Engineer: The surface our nanobody covers is mostly β-strand, bordered by loops and helices, on a Mycobacterium protein described as a cullin, an E3 ubiquitin ligase subunit.

Target: MRALLPFADGRAESAMESEARLVMIDRGLPLPELQHPIVGRDGELWRVDFAWPTTRLAAEYESIDWHVGREAMLRDKTRWAKIQELGWTIIPIVVDDVRREPDRLADRIATHLNRPRLAS

Starting nanobody: QVQLVESGGGLVQAGGSLTLSCVASGRTFSIDYMGWFRQAPGKEREFVAAIYWSRGSTNYADSVKGRFTISRDDAKNTVYLQMNSLKPEETAVYYCAAWNLSRGSRYLGSPNYWGQGTQVTVSS

Predicted complex (target, then binder):
Amino acid sequence: MRALLPFADGRAESAMESEARLVMIDRGLPLPELQHPIVGRDGELWRVDFAWPTTRLAAEYESIDWHVGREAMLRDKTRWAKIQELGWTIIPIVVDDVRREPDRLADRIATHLNRPRLAS
Amino acid sequence: QVQLVESGGGLVQAGGSLTLSCVASGRTFSIDYMGWFRQAPGKEREFVAAIYWSRGSTNYADSVKGRFTISRDDAKNTVYLQMNSLKPEETAVYYCAAWNLSRGSRYLGSPNYWGQGTQVTVSS
């Protein structure tokens, strides 16, 4: 059983972040900014794992743990909704995207990077 | 406890440039992000720019993107706002702000600390 403590483990986050970045480098994608601040008009700050600010694309490494509680799941959905309300597209990255289907992950990111954005 | 002190405000003509500074003092090792807000007369305070202290990732309000640059100097605990191509509507009190390190969180909320503000006046 996976404990929820790996979400707070800086070493674990670094390893997954590094693997995802390597996929991006190896497939020629623009490098994302890390732990990017997204701030609402009234000053609330959200941080996202990976960001391409020019296109307002964010991506986050999502640990798939089917035993997470209802409160944590609702918190994540609410956060994603708020980030989207600020004009960001946010997509999940799971371990299989990085380790089993890196070409598809890169294609998915590239597709979002090439999509037209509404003028702000 | 952290104190933020802004400087560099003043009068500048439209199209001109100005650099604001904000020095943080006290227990600054807990700061995760710093940024700038502004409040024009009769308006609500609005976000201008923020920076991730550790790695320098930056975010800007759409109205200033491409004209303003936020940066930091780790050794001086200072954040800067370089403002170019200033417009009269950017006349406001500019506030420095900081967010504390938040354990295991992707949501930091509202700034924990605010400066007293520095006036920027852009004349035509």
């Amino acid at each position: 059983m996976r404990a929820l403590l790996p979400f707070a483990d800086g070493r674990a986050e670094s390893a997954m972040e590094s693997e995802a970045r390597l996929v991006m480098i190896d497939r020629g994608l623009p490098l994302p900014e890390l732990q990017h601040p997204i701030v609402g008009r009234d000053g609330e700050l959200w941080r996202v794992d990976f960001a391409w600010p020019t296109t307002r694309l964010a991506a986050e490494y999502e640990s798939i743990d089917w035993h997470v509680g209802r409160e944590a799941m609702l918190r994540d959905k609410t956060r994603w909704a708020k980030i989207q309300e600020l004009g960001w597209t946010i997509i999940p990255i799971v371990v299989d995207d990085v380790r089993r289907e890196p070409d598809r992950l890169a294609d998915r990111i590239a597709t979002h990077l090439n999509r037209p954005r509404l003028a702000s | 406890q952290v104190q933020l002190v802004e400087s560099g405000g003043g009068l500048v003509q439209a199209g001109g440039s100005l650099t604001l500074s904000c020095v943080a003092s006290g227990r600054t090792f807990s700061i995760d992000y710093m940024g700038w807000f502004r409040q024009a007369p009769g308006k609500e305070r609005e976000f201008v720019a923020a920076i991730y202290w550790s790695r320098g990732s930056t975010n800007y309000a759409d109205s200033v993107k491409g004209r303003f640059t936020i940066s930091r100097d780790d050794a001086k605990n200072t954040v800067y706002l370089q403002m170019n191509s200033l417009k009269p509507e950017e006349t406001a009190v500019y506030y420095c702000a900081a967010w504390n390190l938040s354990r295991g969180s992707r949501y930091l909320g509202s700034p924990n600390y605010w400066g007293q503000g520095t006036q920027v006046t852009v004349s035509s």

Analyst: All structures and binding outcomes here are computed, not measured. Numbering runs sequentially along each chain, without an antibody scheme.

Engineer: The first trial is Y107N/L108V/S110K, in the binder's CDR3 loop. Tyr107 touches target Glu44 and Trp46, Leu108 lies against target Leu45 and Arg47, and Ser110 grazes the surface. Is this favourable?

Analyst: Yes, it is predicted to be favourable and becomes the reference, the design we build on. Asn107 meets target Arg75, Val108 keeps leucine's contacts, and Lys110 forms a salt bridge with target Asp42. The framework also gains bonds to target Arg41. Charge pairing may help, but no substitution is isolated.

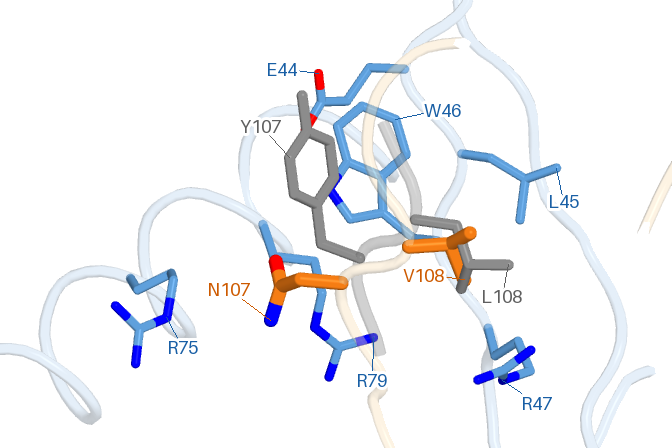
Y107N and L108V near target Glu44, Leu45 and Arg75, with old side chains gray, new ones orange and target residues blue. Here and below, any dashes link polar atoms that lie close in one sampled model; only those that persist from model to model count as bonds in the text.

Engineer: Binder Asp32 pairs with target Arg47, and binder Arg55 with target Asp9. Claim: D32E/R55A binds better. Agree or disagree?

Analyst: Disagree; predicted binding is about equal, so the reference stays. Glu32 keeps its salt bridge while Ala55 loses contact, suggesting the pairing with target Asp9 is dispensable.

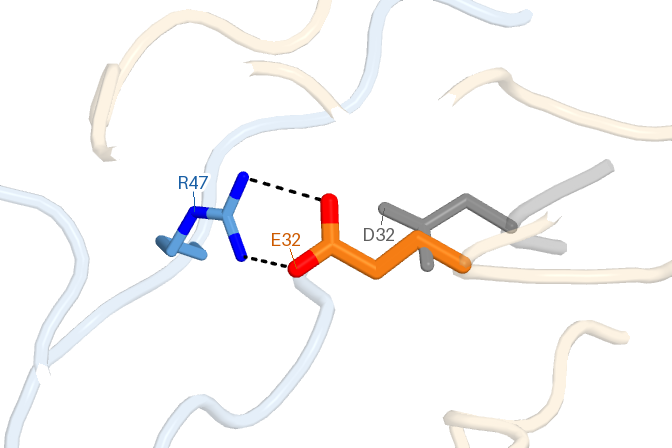
D32E beside target Arg47.

Engineer: How does R103Y/K110E alter recognition? Arg103 only brushes target Arg47, while Lys110 pairs with target Asp42.

Analyst: Predicted recognition worsens. Tyr103 stays peripheral, Glu110 loses the salt bridge, and the framework's bonds to target Arg41 disappear. Glutamate probably sits poorly near the target's acidic Asp42 and Glu44.

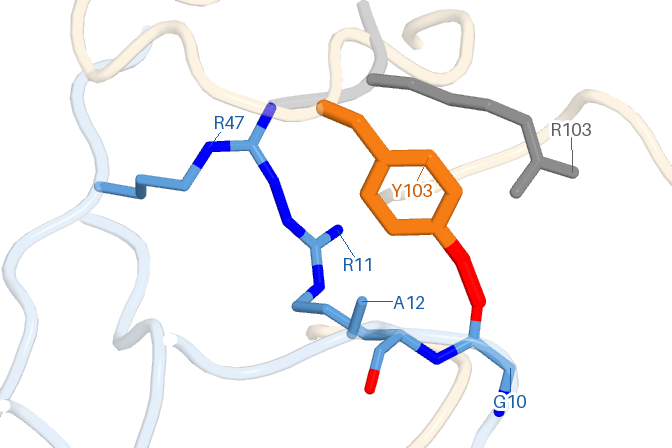
R103Y near target Arg11 and Arg47.

Engineer: Ser105 and Val108 use their backbones to bond to target Arg47 and Leu45, respectively, and Arg106 bridges to target Asp49 and Glu60. Would ordering S105R/R106A/V108G give me a better binder?

Analyst: No, a far worse one is expected. No reliable binding arrangement emerges, so lost charge pairing and packing are only plausible causes.

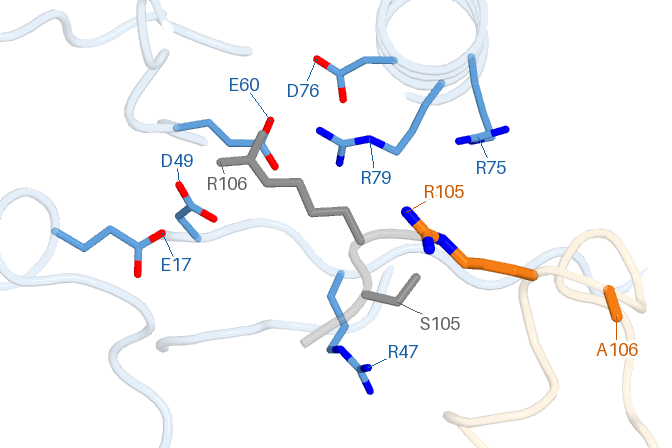
R106A and S105R laid onto the reference pose, near target Arg47, Asp49 and Glu60.

Engineer: Is R55K/N107Y/K110G favourable? The outgoing residues contact target Asp9, Arg75 and Asp42, respectively.

Analyst: No, it is computed to be unfavourable. Tyr107 rests against target Trp46, but the salt bridges from binder positions 55, 110 and 32 vanish. Since removing Arg55 is tolerated earlier, the other changes seem likelier causes.

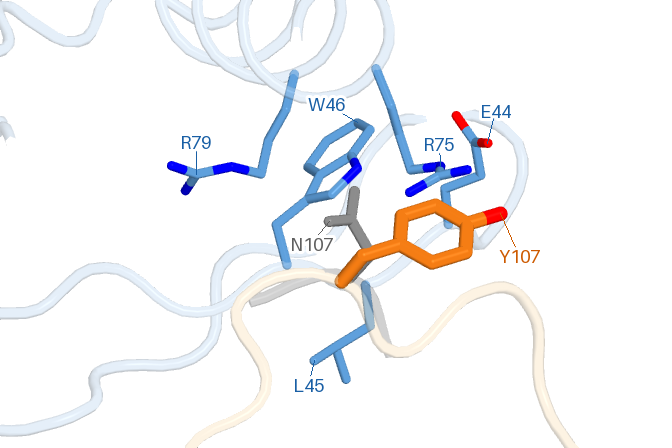
N107Y near target Trp46 and Arg75.

Engineer: Asn59 bonds to the backbone of target Pro37, Gly104 hardly makes contact, and Gly109 pairs backbones with target Leu45. Would you agree that N59R/G104R/G109L binds better?

Analyst: No, predicted binding is far worse, and the binder cannot be placed with confidence. Larger side chains may crowd the interface or prevent loop shapes that glycine allows.

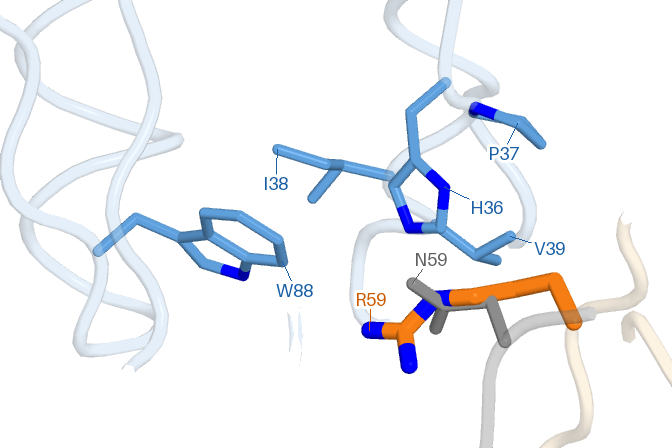
N59R near target Pro37 and Val39.

Engineer: What does Y52S/L101I do to recognition? Tyr52 skims target Arg11 and Gln35, and Leu101 has no lasting contact.

Analyst: Modelled recognition improves, making this the reference. Neither new residue steadily touches the target. Binder Ser57 now rests on target Pro37, but the contacts do not clearly explain the gain.

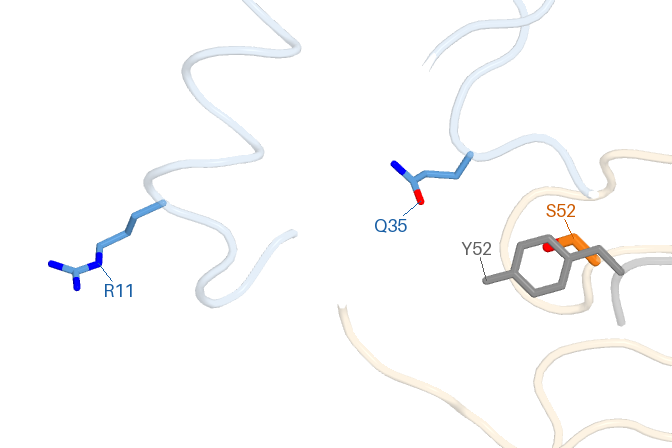
Y52S near target Arg11 and Gln35.

Engineer: Would I31T/Y33D/V108L give me a better binder? Ile31 has no steady partner, Tyr33 lies against target Pro37, Leu45 and Arg47, and Val108 touches the latter two.

Analyst: No, a worse one is predicted. Thr31 grazes target Arg47, and Leu108 keeps valine's contacts. Asp33 gains a salt bridge to that arginine as binder Asp32 loses its own. Giving up the aromatic ring's broad packing may be the cost.

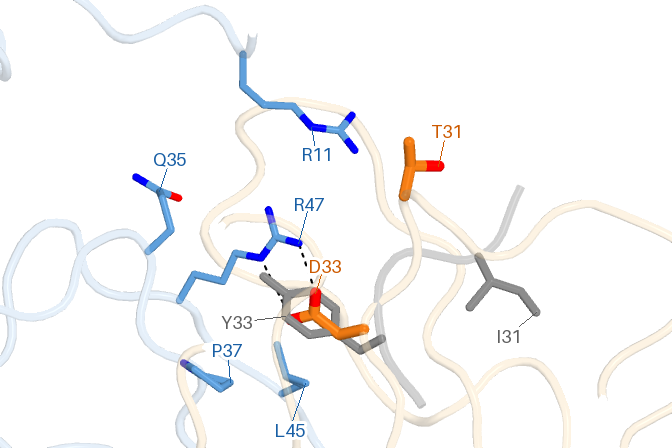
Y33D and I31T near target Pro37, Leu45 and Arg47.

Engineer: Is Y33D/V108L favourable on its own, replacing the same residues over target Leu45 and Arg47?

Analyst: No, it is strongly unfavourable in the prediction. Asp33 again pairs with target Arg47 but leaves target Pro37, and framework contacts with target Arg41 are lost. Comparing the two trials suggests Thr31 softens the damage, though its faint contact hardly explains how.

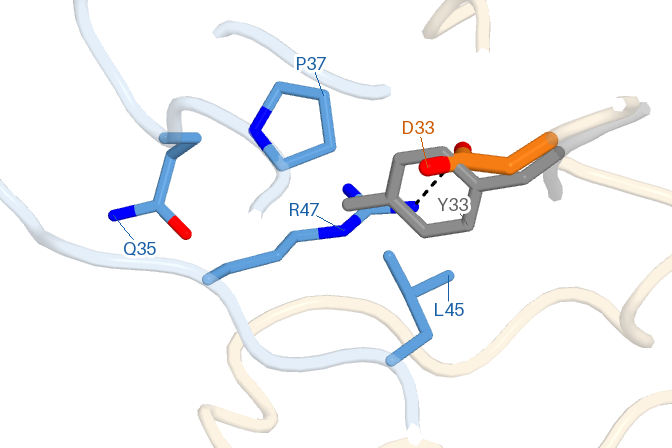
Y33D near target Pro37, Leu45 and Arg47.

Engineer: Ser54 makes no stable contact, while Val108 covers target Leu45 and Arg47. Claim: S54T/V108G beats the reference. Agree?

Analyst: Disagree; it is expected to bind worse. Thr54 also lacks a partner. Gly108 keeps the backbone bond to target Leu45 but has no side chain to pack, which probably costs grip and loosens the loop.

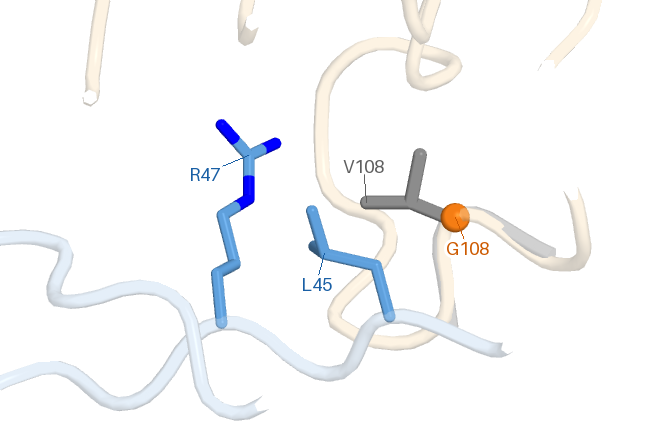
V108G beside target Leu45 and Arg47.

Engineer: How does S57M/K110F affect recognition? Ser57 touches target Pro37, and Lys110 contacts target Asp42 and Glu44.

Analyst: Predicted recognition improves, and this becomes the reference. Met57 spreads across target Glu33, His36 and Pro37, while Phe110 covers target Asp42, Gly43 and Glu44. Broader packing apparently outweighs the lost salt bridge, though either substitution could be responsible.

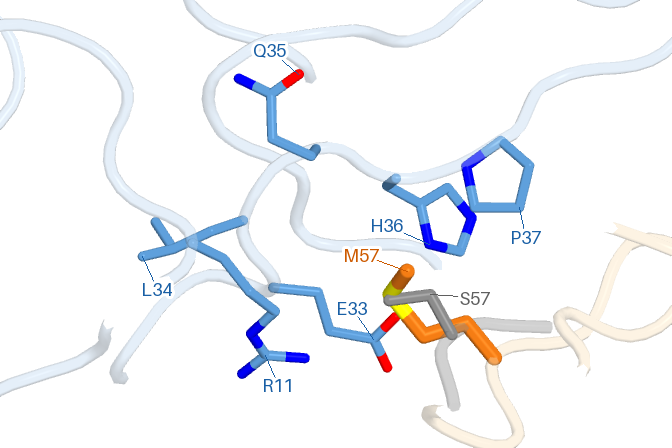
S57M near target Glu33, His36 and Pro37.

Engineer: Ser105 bonds through its backbone to target Arg47, and Phe110 covers the turn at target Gly43. Would ordering S105F/F110I get me a better binder?

Analyst: No, it is modelled as worse. Phe105 keeps the bond and adds contacts with target Arg11 and Gln35, but Ile110 reaches only target Glu44. Reduced coverage of the turn may outweigh those additions.

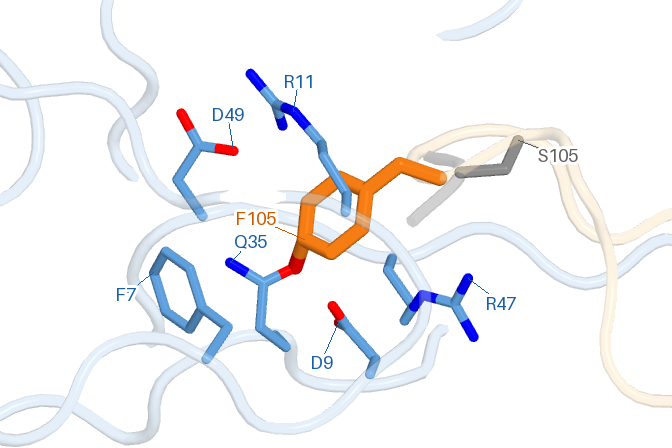
S105F near target Arg11, Gln35 and Arg47.

Engineer: Is Y33I/R106M favourable? Tyr33 touches target Pro37, Leu45 and Arg47, and Arg106 pairs with target Asp49 and Glu60.

Analyst: No, predicted binding falls sharply. Ile33 retains only target Leu45. Met106 keeps the backbone bond to target Arg47 but, being uncharged, forms neither salt bridge. Both losses probably matter.

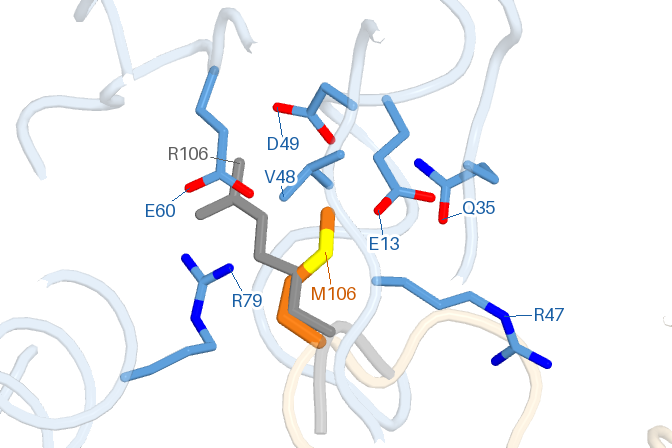
R106M near target Arg47, Asp49 and Glu60.

Engineer: Y33S/R106I replaces the same ring over target Leu45 and the same partner of the two target acids. Agree or disagree that it binds better?

Analyst: Disagree; computed binding is far worse. Ser33 scarcely reaches the target, and Ile106 keeps its backbone bond and touches target Arg79 without pairing with the acids. Backbone bonding plus hydrophobic bulk seems insufficient, although tyrosine's removal clouds that inference.

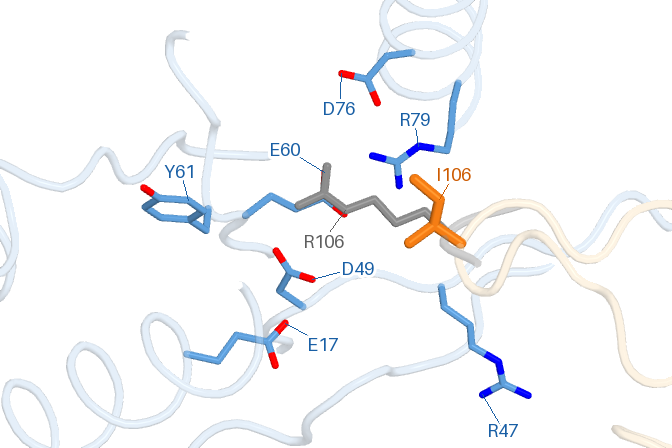
R106I near target Asp49, Glu60 and Arg79.

Engineer: How does Y33N/R106S/N107G alter recognition? Besides those two contact residues, it replaces Asn107, which leans on target Arg75.

Analyst: Predicted recognition worsens greatly, with no dependable pose to inspect. Short polar side chains presumably replace neither tyrosine's surface nor arginine's reach and charge.

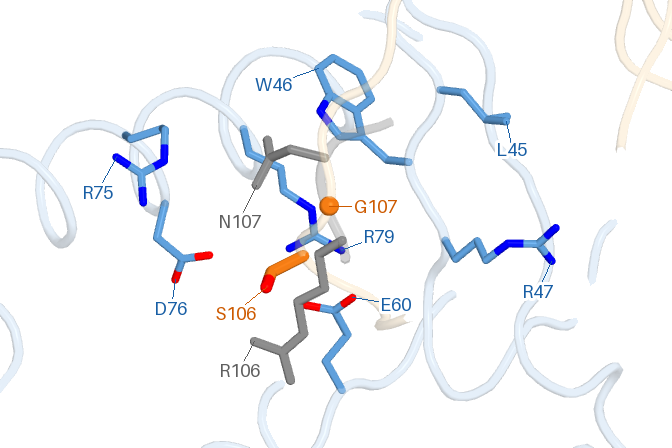
R106S and N107G near target Glu60, Arg75 and Arg79.

Engineer: Arg55 now bonds to the backbone of target Leu34 and Gln35, Arg106 holds the target acids, and Asn107 touches target Arg75. Would R55K/R106I/N107Q be a better binder to order?

Analyst: No, it is expected to be far worse. The binder shifts, Lys55 and Ile106 make only glancing contact, and Gln107 takes over the backbone bond to target Arg47. Binder Tyr33 is retained here, which strengthens the case that Arg106 matters.

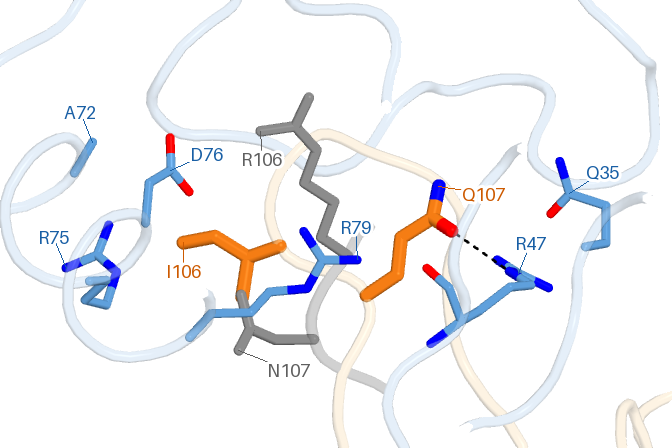
R106I and N107Q near target Arg47, Arg75 and Asp76, with the old binder laid onto the new pose.

Engineer: Is D32G/R106N/P111I favourable? Asp32 pairs with target Arg47, Arg106 with target Asp49 and Glu60, and Pro111 brushes target Gly43.

Analyst: No, it is predicted to be highly unfavourable, and the binder's placement is uncertain. Lost salt bridges and an altered loop shape could both contribute.

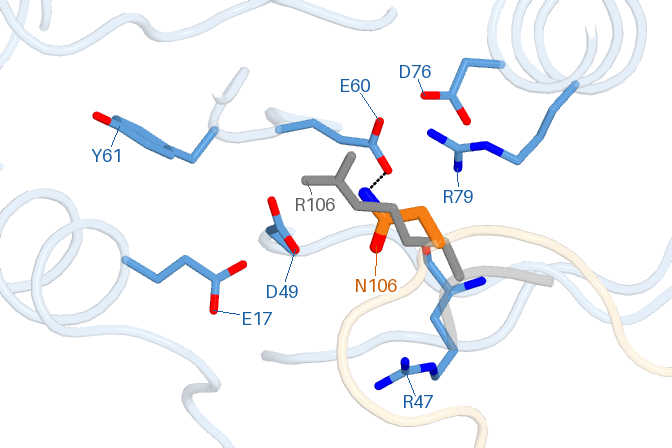
R106N near target Arg47, Asp49 and Glu60.

Engineer: Which design comes out best overall?

Analyst: The one carrying Y52S/S57M/L101I/Y107N/L108V/S110F. It has a confidently modelled interface and is predicted to bind far better than the start.

Final nanobody: QVQLVESGGGLVQAGGSLTLSCVASGRTFSIDYMGWFRQAPGKEREFVAAISWSRGMTNYADSVKGRFTISRDDAKNTVYLQMNSLKPEETAVYYCAAWNISRGSRNVGFPNYWGQGTQVTVSS

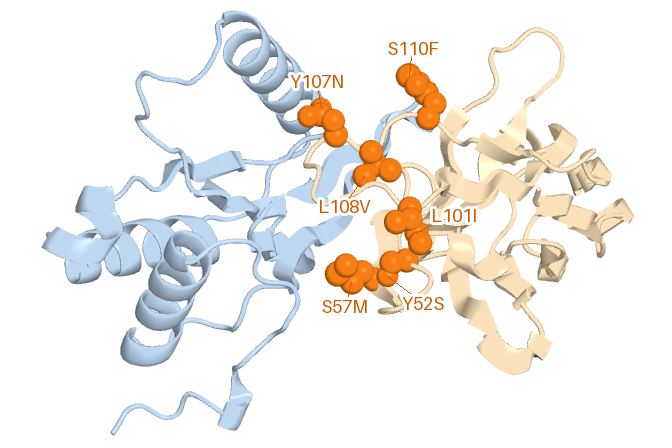
The final complex, with the target pale blue, the binder pale orange and side chains that differ from the start as orange spheres.

Engineer: What does this target want from a binder?

Analyst: The predictions favour a CDR3 whose backbone pairs with the target strand at Leu45 and Arg47, with binder Arg106 reaching target Asp49 and Glu60. They also favour binder Tyr33 over target Pro37 and Leu45. Every variant lacking that arginine or tyrosine fares worse, though always alongside other substitutions.

Around that core, the preferred binder has an acid at 32 facing target Arg47, valine packing at 108, and methionine at 57 together with phenylalanine at 110 for broad coverage. The predictions argue against stripping the side chain from 108, putting an acid at 110 beside the target's acidic turn, or adding bulk at 59, 104 and 109 together.